Target, the XisI protein from Runella: MEKLKQYQTILCELVENFAQTPFSVQPNLENQAITDTVHNHFQVVTLGWENNKFVFETVLHFDIKDGKIWIQQNWTDILIDEELIRRGVNKEDIILGFLPPYAREYAQLTA

Starting nanobody, numbered sequentially along the chain: QVQLQESGGGLVQPGGSLRLSCAASGTIVSDSALGWYRQAPGKERELVASITPGGLRKYAESVEGRFTISRDNVKNTLYLQMNSLKPEDTAMYYCRDFQLQSWGQGTQVTVSS

A model of the two together, with the target as the first chain:
């Protein structure tokens, strides 16, 4: 329970901090942090009109499942695994959800 | 296994242009969030430009208006068009897959007076 609240806080802060980063040269774009602490989904969506094209894409997505943080998508230049560890996430609790099931455990990849 | 191979670097005079290429295998360029980084002597690697599958492009302030990131889905290749080159653009340039954290070997760009 306490670890779940800690991880929820970390993910909320991470996505909210990312969403506050302004677009200096693409003023019609914005980042929106979307958080659901009831079902443990945390994401950032980038959206807006850019050069005759409507952009709408999820650039970050995390889930918490069974006490573990799943990185489901990272289309940003952030080293998310290192950022989570810096914020206090145990590396054994990090799952790379975008990888095949046999290769998902971050701690085994970095040992 | 994702492999990224940069090419197109070289020696150029200030004000000149170069086009860098990053040929990819083991991944599809149009389905990947990719970036160009550079590392000048004595400095840390820095992001220069990036593109997402949806076509969202980002540029470092130091290159904005001069560099253009693009991709060719038929050739499965990422590009960096570099115009109005300056001596401070001298660096080893790398392409990177953000999600898989894969790097290429780099290509040298030297801008000399």
């Amino acid at each position: 329970m306490e670890k779940l609240k800690q991880y929820q806080t970390i993910l909320c802060e991470l996505v909210e901090n990312f969403a506050q980063t302004p677009f200096s040269v693409q003023p019609n774009l914005e980042n929106q942090a979307i958080t659901d602490t009831v079902h443990n989904h945390f994401q950032v969506v980038t959206l807006g009109w850019e050069n005759n094209k409507f952009v709408f894409e999820t650039v970050l997505h995390f889930d918490i499942k069974d006490g573990k943080i799943w990185i489901q998508q990272n289309w940003t230049d952030i080293l998310i695994d290192e950022e989570l560890i810096r914020r206090g996430v145990n590396k054994e609790d990090i799952i790379l959800g975008f990888l095949p099931p046999y290769a998902r455990e971050y701690a085994q990849l970095t040992a | 296994q994702v492999q990224l191979q940069e090419s197109g670097g070289g020696l150029v005079q200030p004000g000149g242009s170069l086009r860098l290429s990053c040929a990819a295998s083991g991944t599809i360029v149009s389905d990947s969030a990719l970036g160009w980084y550079r590392q000048a002597p004595g400095k840390e690697r820095e992001l220069v430009a990036s593109i997402t599958p949806g076509g969202l492009r980002k540029y470092a302030e130091s290159v904005e208006g001069r560099f253009t990131i693009s991709r060719d889905n038929v050739k499965n290749t990422l590009y960096l068009q570099m115009n109005s080159l300056k001596p401070e653009d001298t660096a080893m340039y790398y392409c990177r897959d953000f999600q898989l954290q894969s790097w290429g070997q780099g290509t040298q760009v030297t801008v000399s007076s």

All structures here are computed, and the effect of each substitution is inferred from those models rather than measured.

## Candidate 1: position 96

The binder's Arg96, in CDR3, only grazes the target's Asp77 and Leu79. What does changing arginine 96 to isoleucine do?

Result: Predicted affinity falls. Ile96 brushes Leu79 alone, although the binder's Lys58 gains a salt bridge with Asp77 and its Gln99 meets the target's Asn74. A positive charge near Asp77 may help even without close contact.

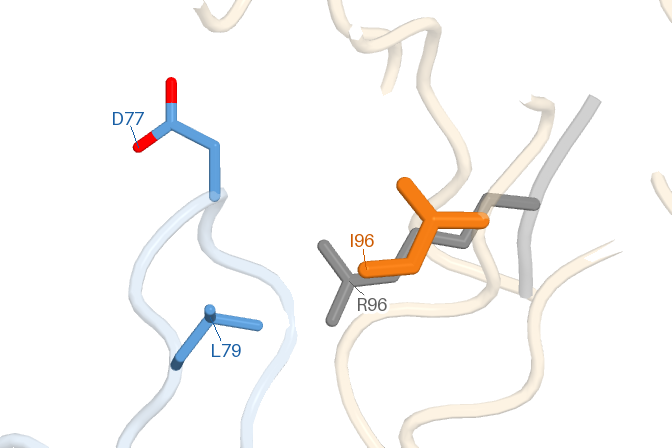
Arginine 96 to isoleucine beside Asp77 and Leu79, with the old side chain gray, the new one orange and target residues blue. Only one of the repeated predictions is pictured each time, with dashes for its possible hydrogen bonds; only those that persist from model to model count as bonds in the text.

## Candidate 2: position 33

Ala33, in the binder's CDR1, rests against the target's Trp75. How does alanine 33 to aspartate fare?

Result: It is predicted to be severely damaging. The model cannot place the binder reliably, so there are no new contacts to read. Burying a charge against an aromatic ring is probably costly.

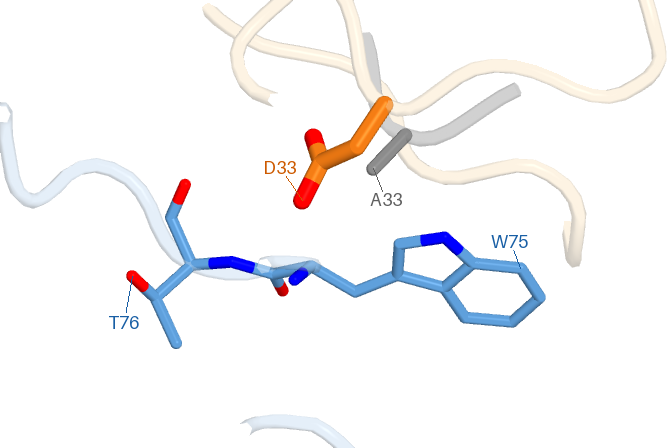
Alanine 33 to aspartate, with the target's Trp75 and Thr76.

## Candidate 3: position 52

The binder's Thr52, in CDR2, lies against the target's Glu57 and hydrogen-bonds to it. What follows from threonine 52 to tyrosine?

Result: Predicted affinity drops sharply, and the binding arrangement becomes uncertain. Tyrosine also has a hydroxyl, but its ring likely cannot fit where threonine sits.

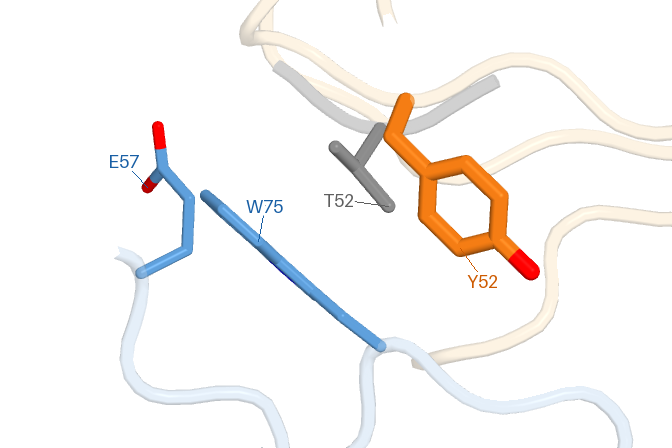
Threonine 52 to tyrosine, with the target's Glu57 and Trp75.

## Candidate 4: position 33

The binder's Ala33 offers a single methyl group to the target's Trp75. What about alanine 33 to valine?

Result: The calculation strongly disfavors it and finds no dependable placement for the binder. With both a charged and a nonpolar replacement faring badly, lack of room is the likely common cause.

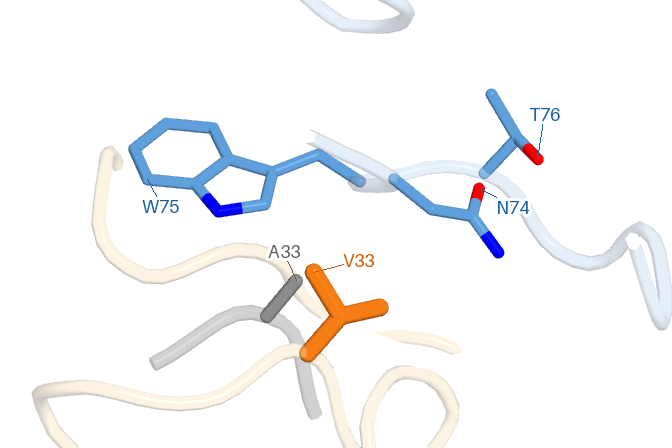
Alanine 33 to valine, with the target's Asn74, Trp75 and Thr76.

## Candidate 5: position 101

Gln101, in the binder's CDR3, hydrogen-bonds to Asp81 on a target helix. How does glutamine 101 to methionine compare?

Result: It comes out behind in the prediction. Met101 touches the target's Asp81, Leu96 and Tyr106, but the hydrogen bond is gone. The added surface apparently does not repay depriving a carboxylate of its polar partner.

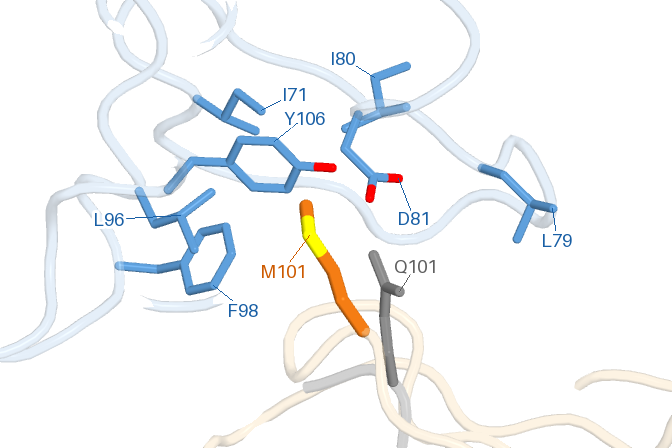
Glutamine 101 to methionine, with target residues including Asp81, Leu96 and Tyr106.

## Candidate 6: position 57

The binder's Arg57, in CDR2, hydrogen-bonds through its backbone to the target's Gln26. What is the effect of arginine 57 to isoleucine?

Result: Predicted affinity rises, and this becomes the working design. The backbone bond persists, so contacts do not explain the gain. A beta-branched residue may steady the extended backbone that makes it.

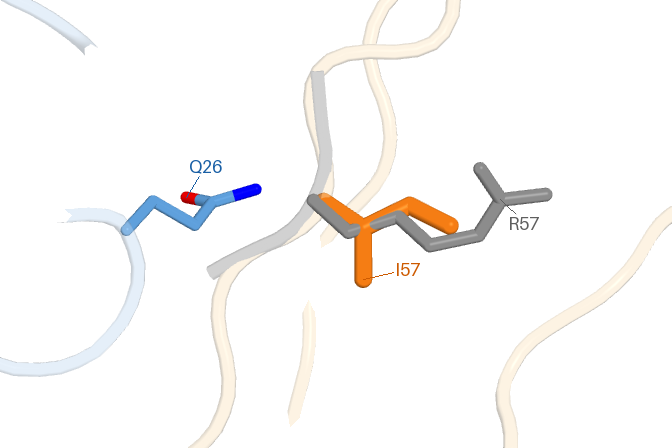
Arginine 57 to isoleucine, with the target's Gln26.

## Candidate 7: position 98

The binder's Phe98, in CDR3, leans on the target's Thr76 and Asp77. What happens with phenylalanine 98 to leucine?

Result: The substitution is predicted to be advantageous and joins Ile57 in the working design. Leu98 touches only Thr76, and the binder's Thr52 lies less closely against the target's Glu57. However, the binder's Lys58 forms a salt bridge with Asp77, its Gly55 backbone bonds to the target's Gln26, and its Leu56 reaches the target's Phe23. The smaller side chain may let CDR2 settle more closely.

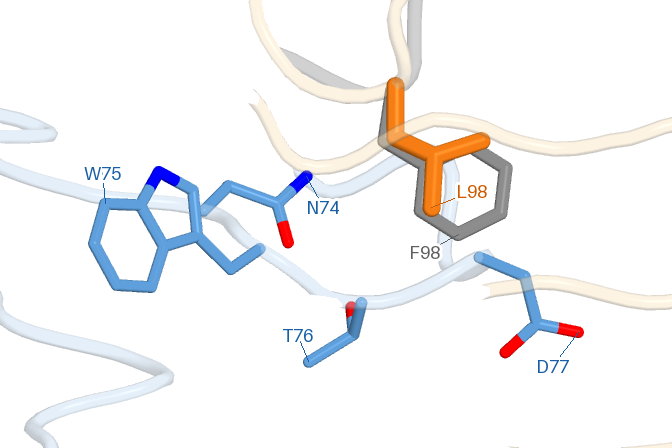
Phenylalanine 98 to leucine, with the target's Asn74 through Asp77.

## Candidate 8: position 54

Gly54, in the binder's CDR2, makes a backbone hydrogen bond to Glu57 on a target strand. Where does glycine 54 to glutamate lead?

Result: Predicted affinity decreases greatly. Glu54 gains a salt bridge and a backbone bond with the target's Lys53, but also presses against Glu57. Like-charge repulsion and the loss of glycine's backbone freedom may outweigh those gains.

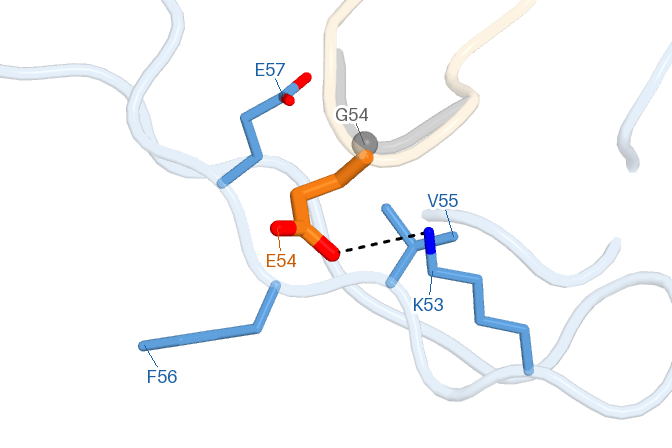
Glycine 54 to glutamate, with target residues including Lys53 and Glu57.

## Candidate 9: position 54

The binder's Gly54 meets the target's Glu57 with backbone alone. What does the neutral substitution glycine 54 to glutamine bring?

Result: It is disfavored by the calculation, though less than glutamate. Gln54 hydrogen-bonds with the target's Lys53, Glu57 and Phe56 backbone, while the binder's Thr52 loses the target's Trp75 and its Glu64 loses a bond to the target's Ser24. Charge therefore seems only part of the problem, and this turn probably needs glycine.

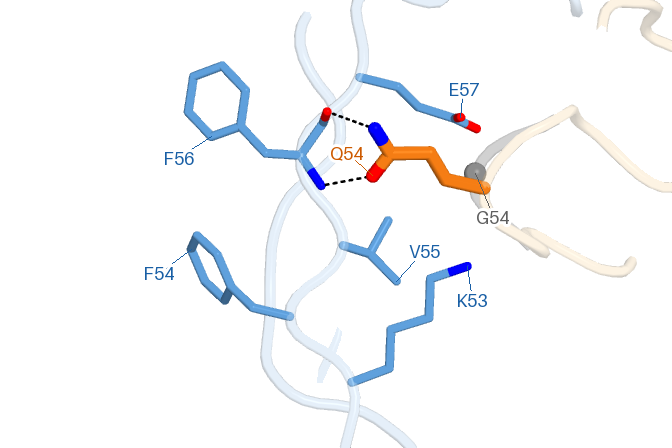
Glycine 54 to glutamine, with the target's Lys53 through Glu57.

## Candidate 10: position 100

Leu100, in the binder's CDR3, sits against Phe98 in a target loop. How does leucine 100 to aspartate perform?

Result: Predicted affinity falls. Asp100 holds no lasting contact with the target, although the binder's Leu98 now reaches the target's Trp75. A short, charged side chain is probably a poor cover for an aromatic ring.

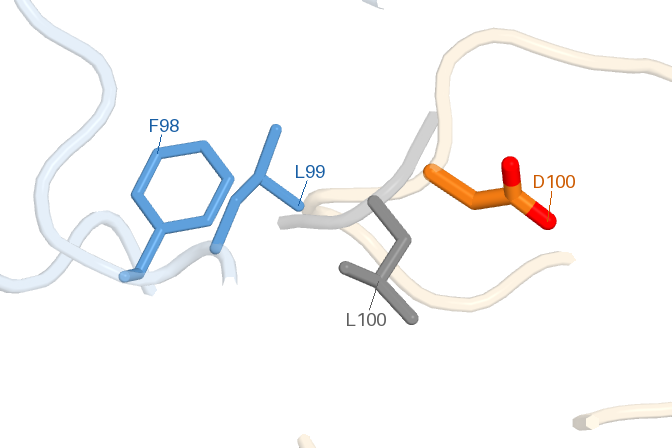
Leucine 100 to aspartate, with the target's Phe98 and Leu99.

## Candidate 11: position 56

The binder's Leu56, in CDR2, nestles against the target's Phe23 and Thr46. What comes of leucine 56 to valine?

Result: It comes out ahead in the prediction and enters the working design alongside Ile57 and Leu98. Val56 keeps both partners and adds the target's Leu29. Its compact shape seems to fit this largely nonpolar patch better.

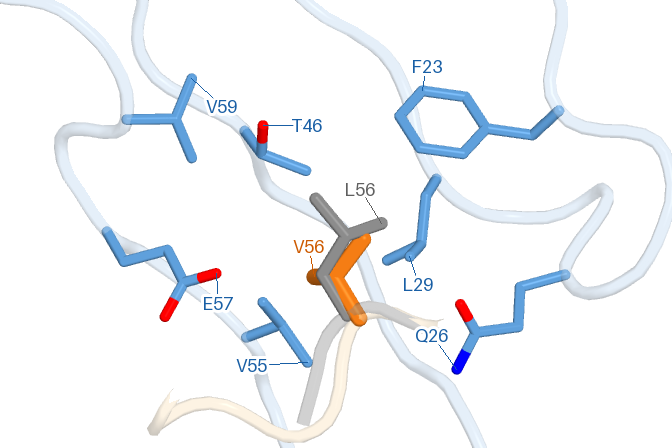
Leucine 56 to valine, with target residues including Phe23, Leu29 and Thr46.

## Candidate 12: position 53

Pro53, in the binder's CDR2, lies against the target's Trp75. What does proline 53 to leucine do?

Result: Predicted affinity falls steeply. Leu53 still touches Trp75, and the binder's Ser32 now does too, so contacts do not account for the loss. Proline's ring may be needed to hold the loop's shape.

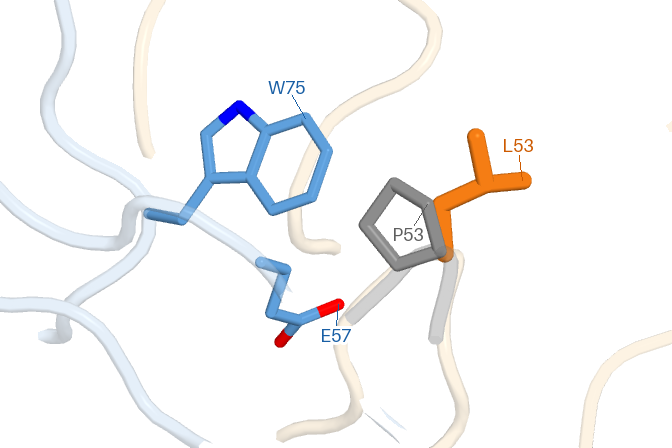
Proline 53 to leucine, with the target's Glu57 and Trp75.

## Candidate 13: position 100

The binder's Leu100 makes a nonpolar contact with the target's Phe98. How does leucine 100 to glutamine compare?

Result: It is predicted to be tolerated, with no clear change, and the working design keeps leucine. Gln100 maintains the contact. Being longer than aspartate and uncharged, it can presumably lie along the ring.

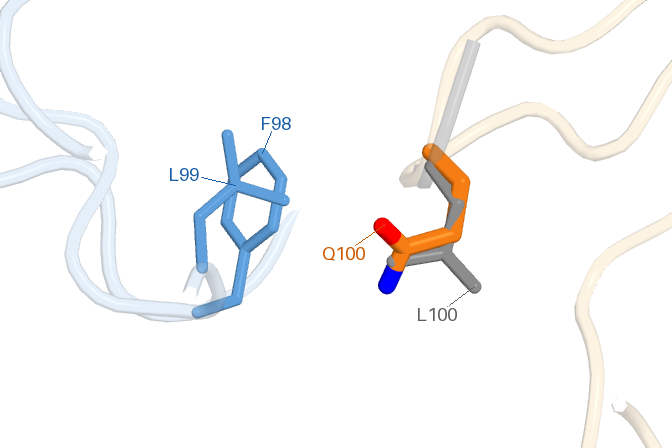
Leucine 100 to glutamine, with the target's Phe98 and Leu99.

## Candidate 14: position 100

The target's Phe98 remains the partner of the binder's Leu100. What about leucine 100 to tryptophan?

Result: Predicted affinity decreases. Trp100 keeps that contact, and the binder's Tyr37 gains a hydrogen bond to the backbone of the target's Asp77. Neither explains the decline, though the double ring may be too bulky.

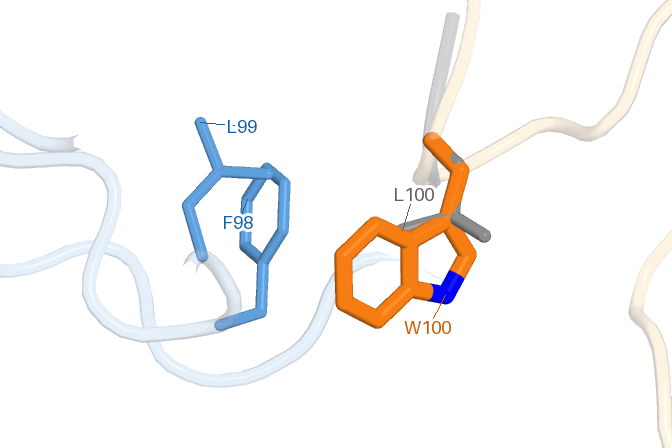
Leucine 100 to tryptophan, with the target's Phe98 and Leu99.

## Candidate 15: position 53

The binder's Pro53 touches the target's Trp75, close to its Glu57. How does proline 53 to lysine fare?

Result: It comes out far behind in the prediction. Lys53 of the binder stays on Trp75 but forms no salt bridge. New hydrogen bonds, from the binder's Tyr37 and Gln99 to the target's Asp77 backbone and Gln73 respectively, do not compensate. Lost rigidity is again a plausible cause.

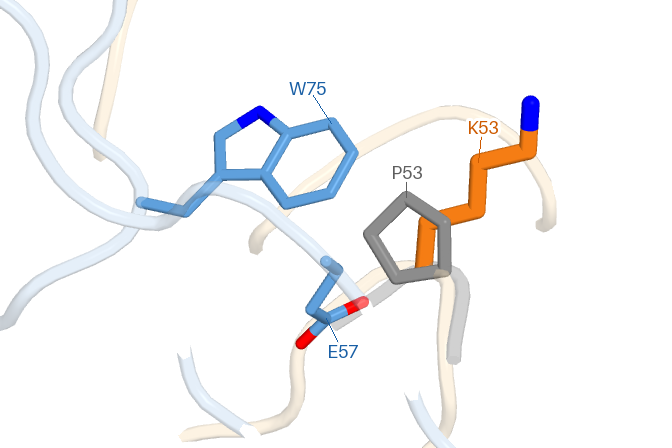
Proline 53 to lysine, with the target's Glu57 and Trp75.

## Candidate 16: position 100

The binder's Leu100 rests on the target's Phe98. What is the effect of leucine 100 to phenylalanine?

Result: Predicted affinity is essentially unchanged, and leucine stays. Phe100 reaches the target's Leu99 as well as Phe98, while the binder's Lys58 sits less snugly against the target's Asp77. The gain and loss may cancel.

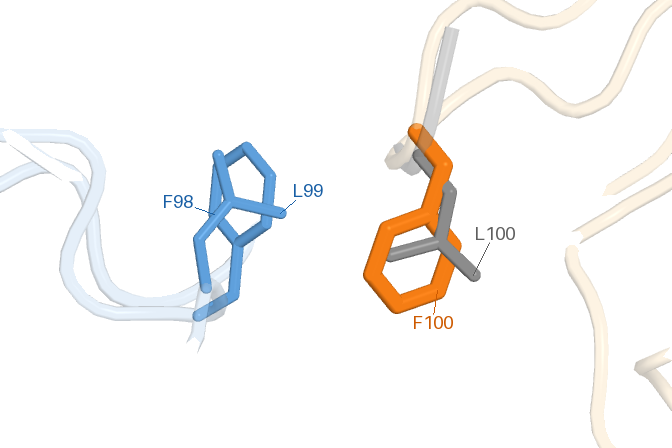
Leucine 100 to phenylalanine, with the target's Phe98 and Leu99.

## Candidate 17: position 53

The ring of the binder's Pro53 meets the target's Trp75. What follows from proline 53 to glutamate?

Result: The calculation strongly disfavors it, although Glu53 still touches Trp75 and the binder's Gln99 gains a bond to the target's Gln73. Nonpolar, positive and negative replacements all fare badly, which suggests that proline's shape and stiffness are what matter.

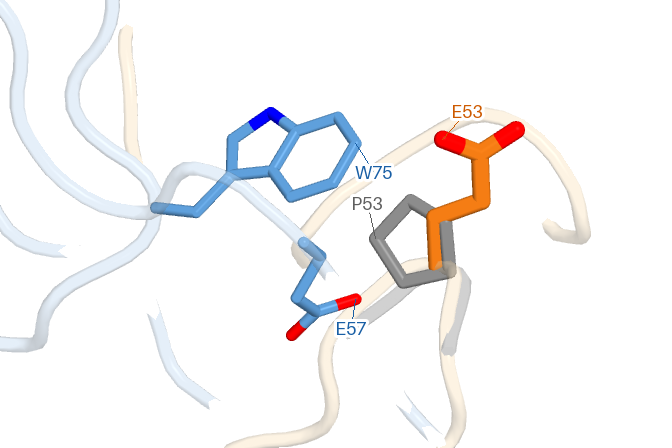
Proline 53 to glutamate, with the target's Glu57 and Trp75.

## The final design

The best design is candidate 11, combining leucine 56 to valine, arginine 57 to isoleucine and phenylalanine 98 to leucine. Its predicted affinity is far above that of the start, and its interface is modelled with confidence.

Final sequence: QVQLQESGGGLVQPGGSLRLSCAASGTIVSDSALGWYRQAPGKERELVASITPGGVIKYAESVEGRFTISRDNVKNTLYLQMNSLKPEDTAMYYCRDLQLQSWGQGTQVTVSS

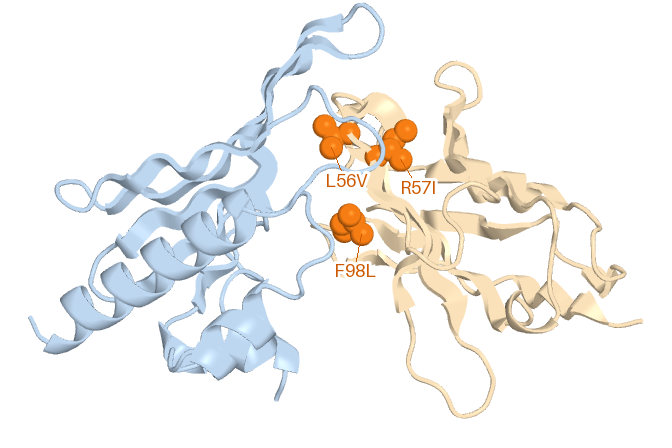
The final complex, with the target pale blue, the binder pale orange and the side chains that differ from the start as orange spheres.

The predictions favor a binder that surrounds the target's Trp75 with compact residues: Ala33, Pro53 and Thr52, the last also hydrogen-bonding to the target's Glu57. They favor glycine at binder position 54 and beta-branched, nonpolar residues at 56 and 57. Val56 fits the target's Phe23, Leu29 and Thr46, while the backbone of Gly55 and Ile57 bonds to its Gln26.

In the binder's CDR3, leucine is preferred to phenylalanine at 98, beside the target's Thr76, with the binder's Lys58 pairing with the neighboring Asp77. Position 100 accepts an uncharged, moderately sized side chain against the target's Phe98, whether leucine, glutamine or phenylalanine. Arg96 and Gln101 are favored over the nonpolar replacements tried.

The calculations argue against enlarging binder positions 33 or 52, replacing Pro53 or Gly54, and placing aspartate or tryptophan at 100, even when a substitution brings new contacts.